Target: YokE-like PH domain-containing protein from Hungatella (the sequence may be one domain of it): MDEDLMFETGTKILEDRLKEADFDNIFVLFEQVCNSDDILTFTLKGYSESFQFVFDEYSYAIVFENGSCRTVKGTISLPDVTFRIHKAVALDIINGRVYSAVAHMNGDVDYIGYKDGAIRFISILENVLDEITDLARRYGA
Starting binder, a nanobody, numbered sequentially along the chain: QVQLVETGGGLVQPGGSLRLSCTASGFLLEDYITTWYRQAPGKQRELVAVILKGGVVTNYTDSVRGRFTISRDNTKNMVYLQMNSLKPEDTAVYYCNVLYSTSWGQGTQVTVSS

Co-folded model of the target and the binder:
Amino acid sequence: MDEDLMFETGTKILEDRLKEADFDNIFVLFEQVCNSDDILTFTLKGYSESFQFVFDEYSYAIVFENGSCRTVKGTISLPDVTFRIHKAVALDIINGRVYSAVAHMNGDVDYIGYKDGAIRFISILENVLDEITDLARRYGA
Amino acid sequence: QVQLVETGGGLVQPGGSLRLSCTASGFLLEDYITTWYRQAPGKQRELVAVILKGGVVTNYTDSVRGRFTISRDNTKNMVYLQMNSLKPEDTAVYYCNVLYSTSWGQGTQVTVSS
């Protein structure tokens, strides 16, 4: 776990300074948190599902395979769920300005694939973002 | 102030059932991951079950899978642990907790004895 990156990125989120240049770091931290946080590793045990994200010109994937999480910069074949989100909306969701379920109801998040999978991912994301920002919430000034 | 209170423990025979409740004052449980832990005498506290925000994603330690069910009722601000087919090995003090809390409640004692 890269705690310095986590604190720096979490601070950017809390100070509303996260930008599209930070997407690479968000996905790196997502993978690290899912693979090393005690609660999330317990939660994800045995879980397999794959997610493609398209943020305008950016593409990323998150693959869960038997509880392990890996992220990919680019596209993967046959994802279980594909999310299509404008990059500004993705930043709003990550910064906590817009709840992801509300953004979906407003039509700002399109997805193709299993509805239950999309709901599962949203729940995982909210909990990963809590972990990424945890150090900054407790030790930031 | 923020507090978590566990209730519903007791003495039961093997094969019996209990439902534990976790209630919160000062905050909404729906905004947090909620966990159940247990601690048997002389053992370390162990994670038993988890329910993520949204209430859709749950998981369990292997020894209770299929017997225990974690759930939440956001209208009552409660999280539950339904424990069926109880075994003597389930005897412990059960605690609920939320992610990022370092404070533990008193817990609720579950004793499974013939």

The structures and binding effects reported here, though plausible, were computed and not measured.

The N59H variant, set against the template, was predicted to be a weaker binder of the target. N59 sat in CDR2, where its side chain hydrogen-bonded to the backbone of the target's F42, T43 and K45 and rested against T43. With histidine there, no pose was predicted with confidence, so the new contacts are unknown. Histidine is bulkier and may have fitted this polar spot poorly. The template kept N59.

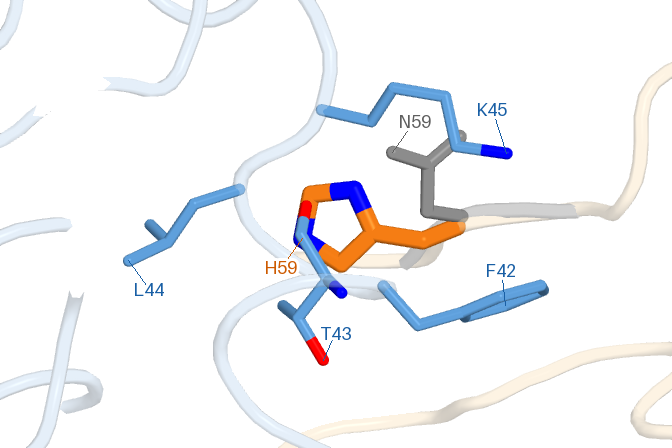
Close-up of N59H, laid onto the earlier design's pose, with the old side chain in gray, the new one in orange and the target's F42, T43, L44 and K45 in blue. Only one of the repeated predictions is pictured each time, with dashes for its possible hydrogen bonds; only those that persist from model to model count as bonds in the text.

L52G appeared detrimental to binding in the computed comparison. L52, also in CDR2, had packed against T43, I124 and N127 of the target. Glycine has no side chain to replace that nonpolar contact, which probably accounts for the loss, although the variant's own pose was uncertain. The template was left unchanged.

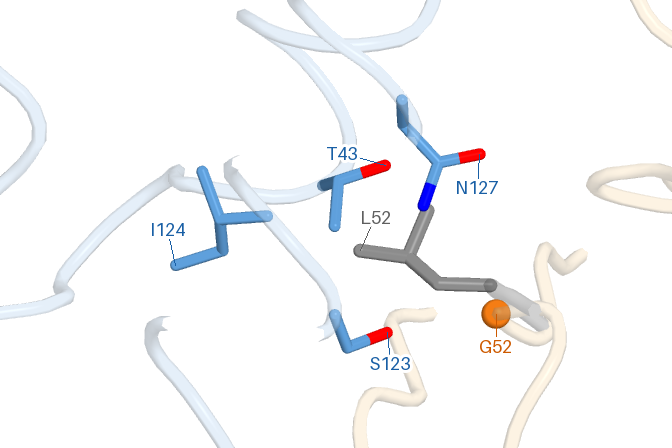
Close-up of L52G, laid onto the earlier design's pose, with the target's T43, S123, I124 and N127.

With L52Y introduced at the same CDR2 position, the predicted affinity of the binder for the target fell. The leucine's contacts with the target's T43, I124 and N127 were again the ones at stake, and again the new pose could not be trusted in detail. Tyrosine is larger than leucine and carries a polar hydroxyl, so it may have been too big or too polar for the space. L52 stayed.

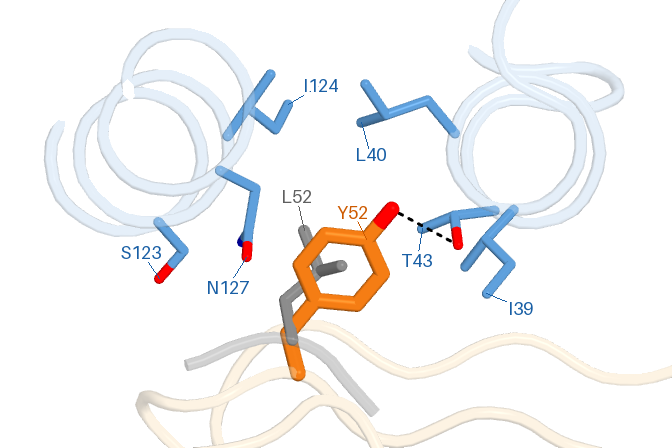
Close-up of L52Y, with the target's I39, L40, T43, S123, I124 and N127.

The Y100F variant was expected to associate with the target about as readily as the template did. Y100, in CDR3, had used its side chain to hydrogen-bond to the backbone of the target's D130 and E131, and it also lay against D134. Phenylalanine lacks the hydroxyl and held no lasting contact with the target. That the prediction barely moved suggests that those contacts had been worth little overall. The mutation was not carried forward.

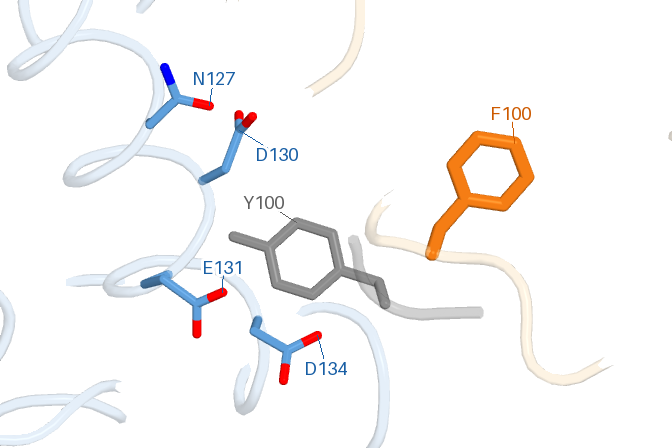
Close-up of Y100F, with the target's N127, D130, E131 and D134.

Following Y100H, the target was predicted to be bound far better than by the template. In place of the tyrosine's contacts, the histidine hydrogen-bonded to the target's E131 and packed against E131 and D134. Histidine is polar and can carry a positive charge, which would suit these acidic neighbors; this is an inference. Y100H was carried forward into the new template.

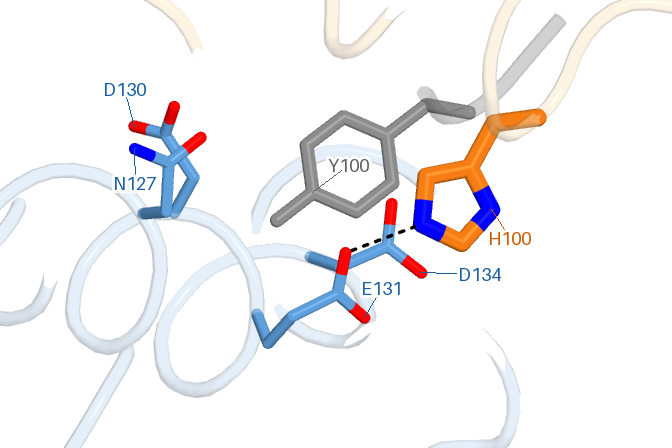
Close-up of Y100H, with the target's N127, D130, E131 and D134.

The V50A variant, set against this new template, was predicted to be an equivalent binder of the target. V50, in CDR2, had packed against the target's F42 and T43; the smaller alanine reached only F42. Nearby, L52 picked up a contact with the target's L40 while T61, in the framework, lost its own with F42. These small gains and losses may have offset each other. The template kept V50.

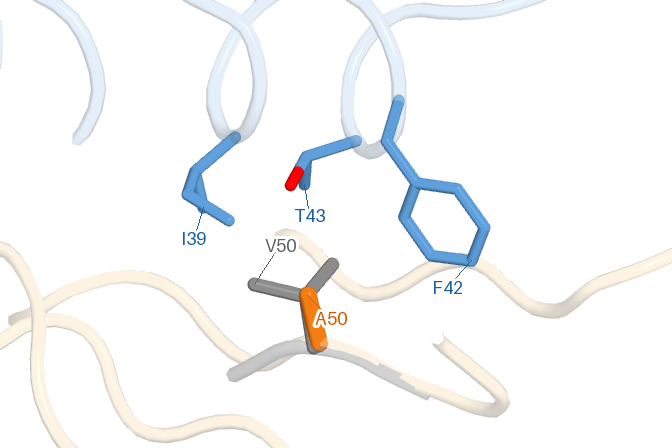
Close-up of V50A, with the target's I39, F42 and T43.

T35S appeared detrimental to binding, by prediction. T35, in CDR1, had packed against the target's I39, and serine made only slight contact with it. The two residues share a hydroxyl, but serine lacks threonine's methyl group, so the likely cost was a little nonpolar surface against an isoleucine. T35 was retained.

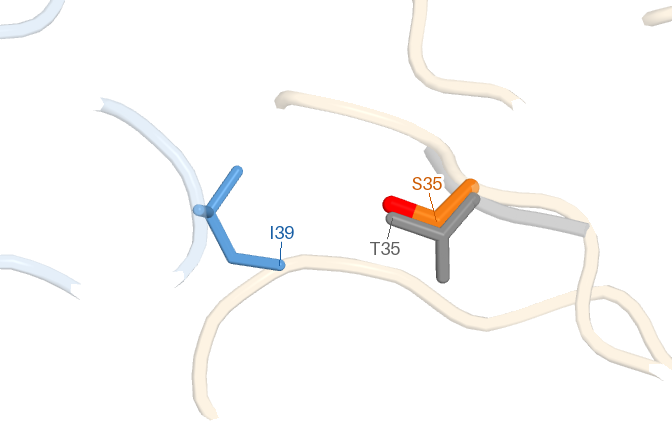
Close-up of T35S, with the target's I39.

With I33L introduced, the predicted affinity of the binder for the target rose. This CDR1 residue packed against the target's I39 and N127 both before and after. Elsewhere, the backbone of K53 gained a hydrogen bond to the target's N127, while L99 in CDR3 lost its contact with I39. Isoleucine and leucine are equally greasy and alike in size, so the gain may owe more to the extra hydrogen bond than to the side chain's own contacts. I33L joined Y100H in the template.

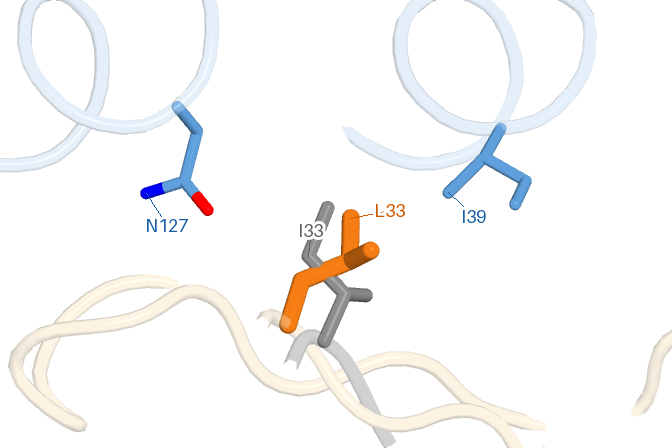
Close-up of I33L, with the target's I39 and N127.

The V50W variant was expected to associate with the target far less readily than the template did. The valine had packed against the target's F42 and T43, and no reliable pose emerged for the tryptophan. Since the smaller alanine had been tolerated here, sheer bulk is the likelier problem. V50 stayed in place.

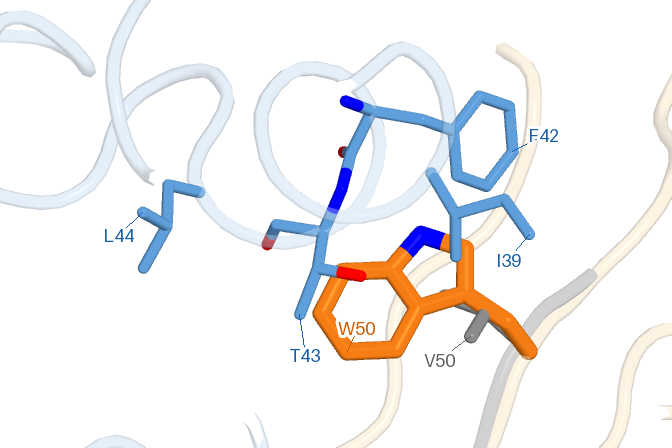
Close-up of V50W, laid onto the earlier design's pose, with the target's I39, F42, T43 and L44.

Following L33I + T102E, the target was predicted to be bound worse than by the template. The first mutation undid the earlier change in CDR1: isoleucine still packed against the target's I39 and N127, but the K53 backbone hydrogen bond to N127 disappeared. T102, in CDR3, had no lasting contact with the target, and neither did the glutamate. The reversal alone might explain the drop, but the share owed to T102E cannot be separated. Neither mutation was kept.

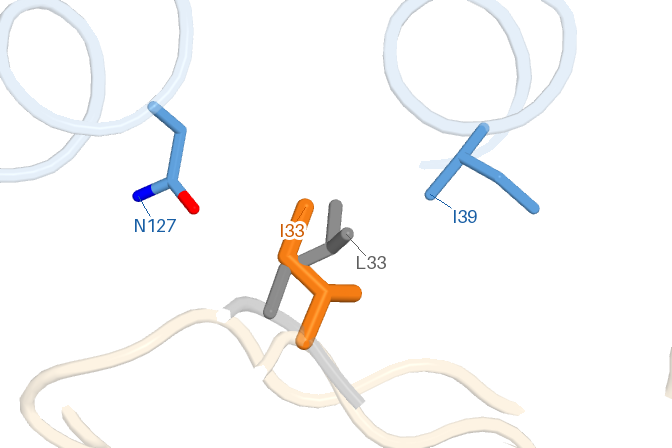
Close-up of L33I in the L33I + T102E variant, with the target's I39 and N127.

The V57T variant, set against the template, was predicted to be a far weaker binder of the target. V57, in CDR2, had packed against the target's R120. Threonine, close to valine in size but more polar, only grazed T43, R120 and S123. Lost nonpolar packing is a reasonable inference, though the contacts alone do not explain so large a drop. V57 was retained.

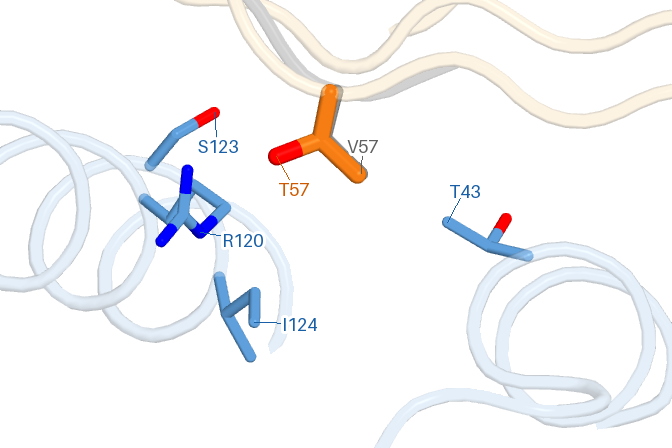
Close-up of V57T, with the target's T43, R120, S123 and I124.

T35D appeared strongly detrimental to binding in the prediction. The threonine's contact in CDR1 was with the target's I39, and the aspartate variant gave no dependable pose. A charged side chain is a poor partner for isoleucine, which may be why the predicted loss was larger here than with serine. The template again kept T35.

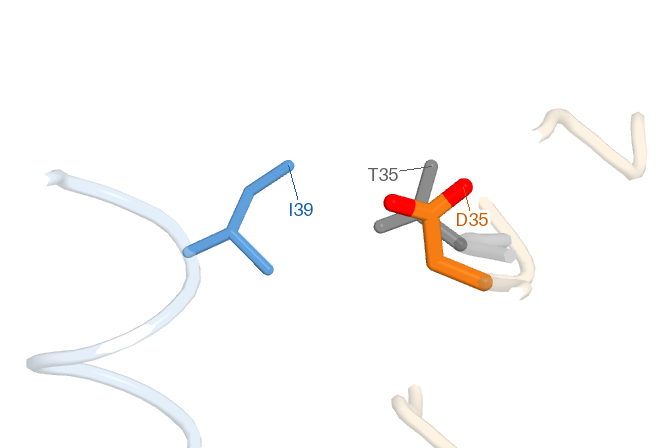
Close-up of T35D, with the target's I39.

With L52G + L99E introduced, the predicted affinity of the binder for the target fell sharply. At 52, the packing against the target's T43, I124 and N127 gave way to a faint touch on S123. At 99, in CDR3, the leucine had packed against the target's E131, whereas the glutamate lay near D130 and E131, where like charges should repel. Both of K53's backbone hydrogen bonds, to S123 and N127, were lost as well. L52G had already looked unfavorable alone, but the two effects were not separated here. Neither mutation went forward.

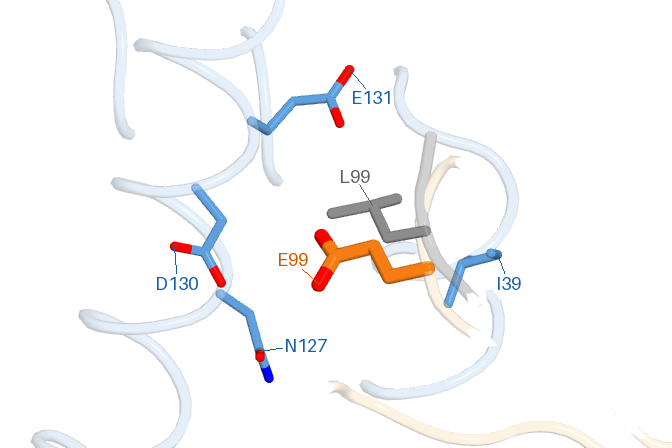
Close-up of L99E in the L52G + L99E variant, with the target's I39, N127, D130 and E131.

The K53L + L99I variant was expected to associate with the target far less readily than the template did. K53, in CDR2, had formed a salt bridge with the target's D130, along with backbone hydrogen bonds to S123 and N127; L99 had packed against E131. The new pose was not confident at either position. Leucine cannot replace lysine's positive charge, a likely part of the loss, but the contribution of L99I is unknown. Both original residues stayed.

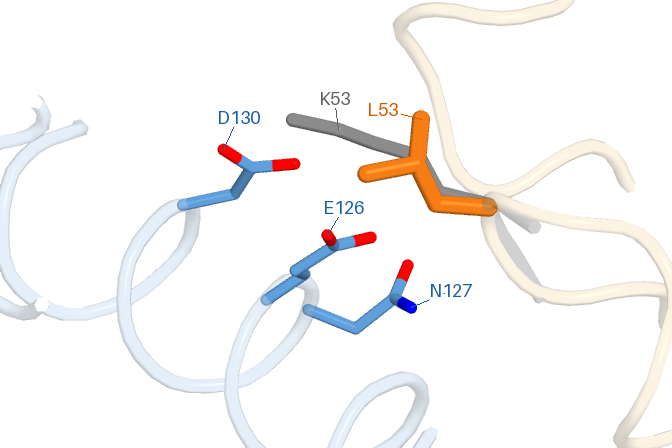
Close-up of K53L in the K53L + L99I variant, laid onto the earlier design's pose, with the target's E126, N127 and D130.

Following L99P + H100I, the target was predicted to be bound better than by the template. L99 had packed against the target's E131, while H100 by now only brushed E131 and D134. Neither proline nor isoleucine held a lasting contact with the target, so the contacts do not explain the gain. Nor can it be assigned to either mutation. It does show that a histidine at 100 was not indispensable. Both mutations were carried forward.

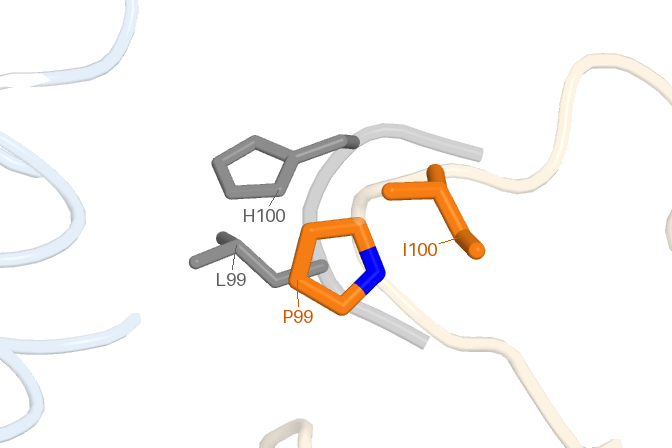
Close-up of L99P + H100I, with the old binder laid onto the new pose; no target residue is close enough to be drawn.

The L33Y variant, set against the updated template, was predicted to be an equivalent binder of the target. Tyrosine kept the CDR1 contact with the target's I39, but neighboring T35 lost its own contact with that residue. The aromatic ring can still offer I39 a nonpolar surface, which may be why the prediction held level. L33 remained in the template.

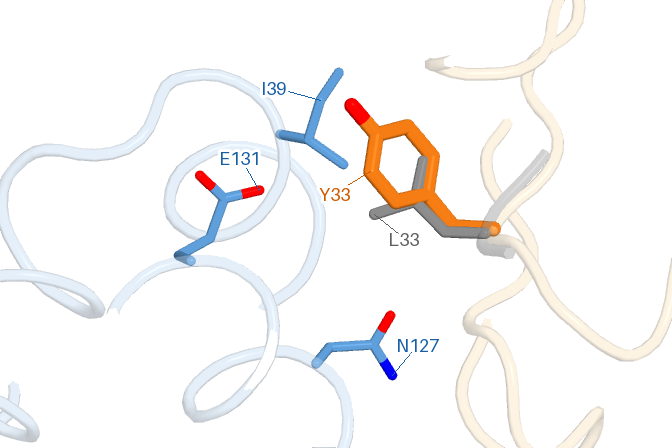
Close-up of L33Y, with the target's I39, N127 and E131.

V56K + N59W appeared strongly detrimental to binding, by prediction. V56, in CDR2, had packed against the target's I119, and the lysine found no steady partner. N59 had hydrogen-bonded to the backbone of F42, T43 and K45; tryptophan, which cannot reproduce that pattern, packed instead against the target's M105 in a different overall pose. The two mutations may each have contributed, but they were not tested apart. The template kept V56 and N59.

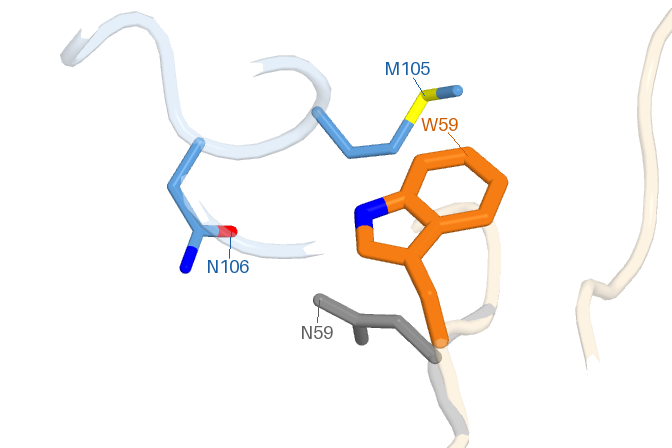
Close-up of N59W in the V56K + N59W variant, with the old binder laid onto the new pose and the target's M105 and N106.

With L52F + N59R introduced, the predicted affinity of the binder for the target fell sharply. Phenylalanine kept the leucine's contacts with the target's L40, T43, I124 and N127. Arginine still packed against F42 and T43, but of the asparagine's three backbone hydrogen bonds it kept only the one to K45, and V50 lost its contact with T43. The missing hydrogen bonds offer a plausible reason, though the larger ring at 52 may also have cost something. Neither mutation was carried forward.

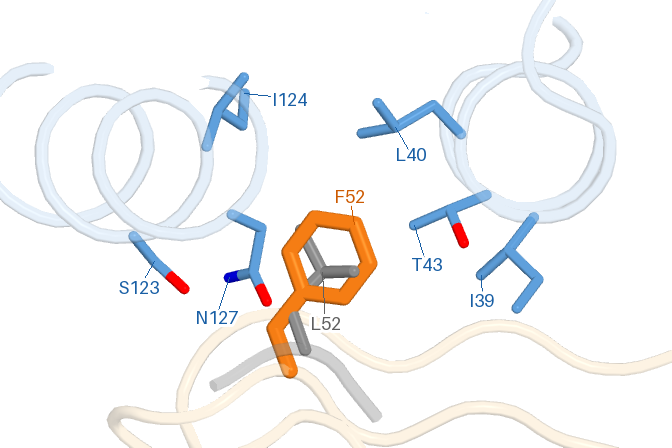
Close-up of L52F in the L52F + N59R variant, with the target's I39, L40, T43, S123, I124 and N127.

The overall best was therefore the L99P + H100I variant, which also carried I33L. It was predicted to bind far better than the starting nanobody, with a confidently modelled interface.

Best design: QVQLVETGGGLVQPGGSLRLSCTASGFLLEDYLTTWYRQAPGKQRELVAVILKGGVVTNYTDSVRGRFTISRDNTKNMVYLQMNSLKPEDTAVYYCNVPISTSWGQGTQVTVSS

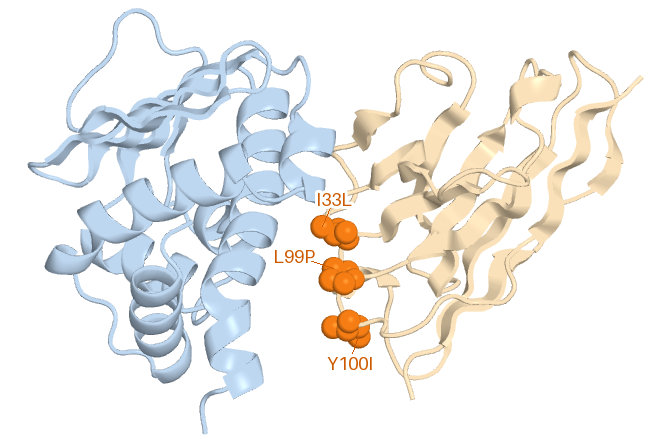
The whole final complex, with the target in pale blue, the binder in pale orange and the side chains that differ from the start as orange spheres.

The predictions favor a binder that meets this target mainly through CDR2, with support from CDR1. Position 52 favored leucine: glycine and tyrosine each looked worse alone, and phenylalanine came only alongside N59R. Position 50 favored a small nonpolar residue, with valine and alanine level and tryptophan far worse. Valine at 57 should be kept, since even threonine looked costly. Valine at 56 packs against the target's I119, but lysine there was tried only together with N59W.

Two CDR2 positions seem to call for polar chemistry. Asparagine at 59 hydrogen-bonds to the target's backbone at F42, T43 and K45; histidine looked worse alone, and tryptophan and arginine appeared only in poor pairs. Lysine at 53 pairs with the target's D130, and its replacement by leucine, tested only with L99I, accompanied a large predicted loss.

In CDR1, position 33 favored a sizeable nonpolar or aromatic side chain against the target's I39, leucine and tyrosine being level and both apparently preferable to isoleucine. At 35, threonine looked better than serine and much better than aspartate.

CDR3 lessons are less certain. Histidine at 100 improved on tyrosine, yet isoleucine paired with proline at 99 did better still without steady contact. Added negative charge near the target's D130 and E131 is best avoided, though glutamate at 99 was tested only beside L52G.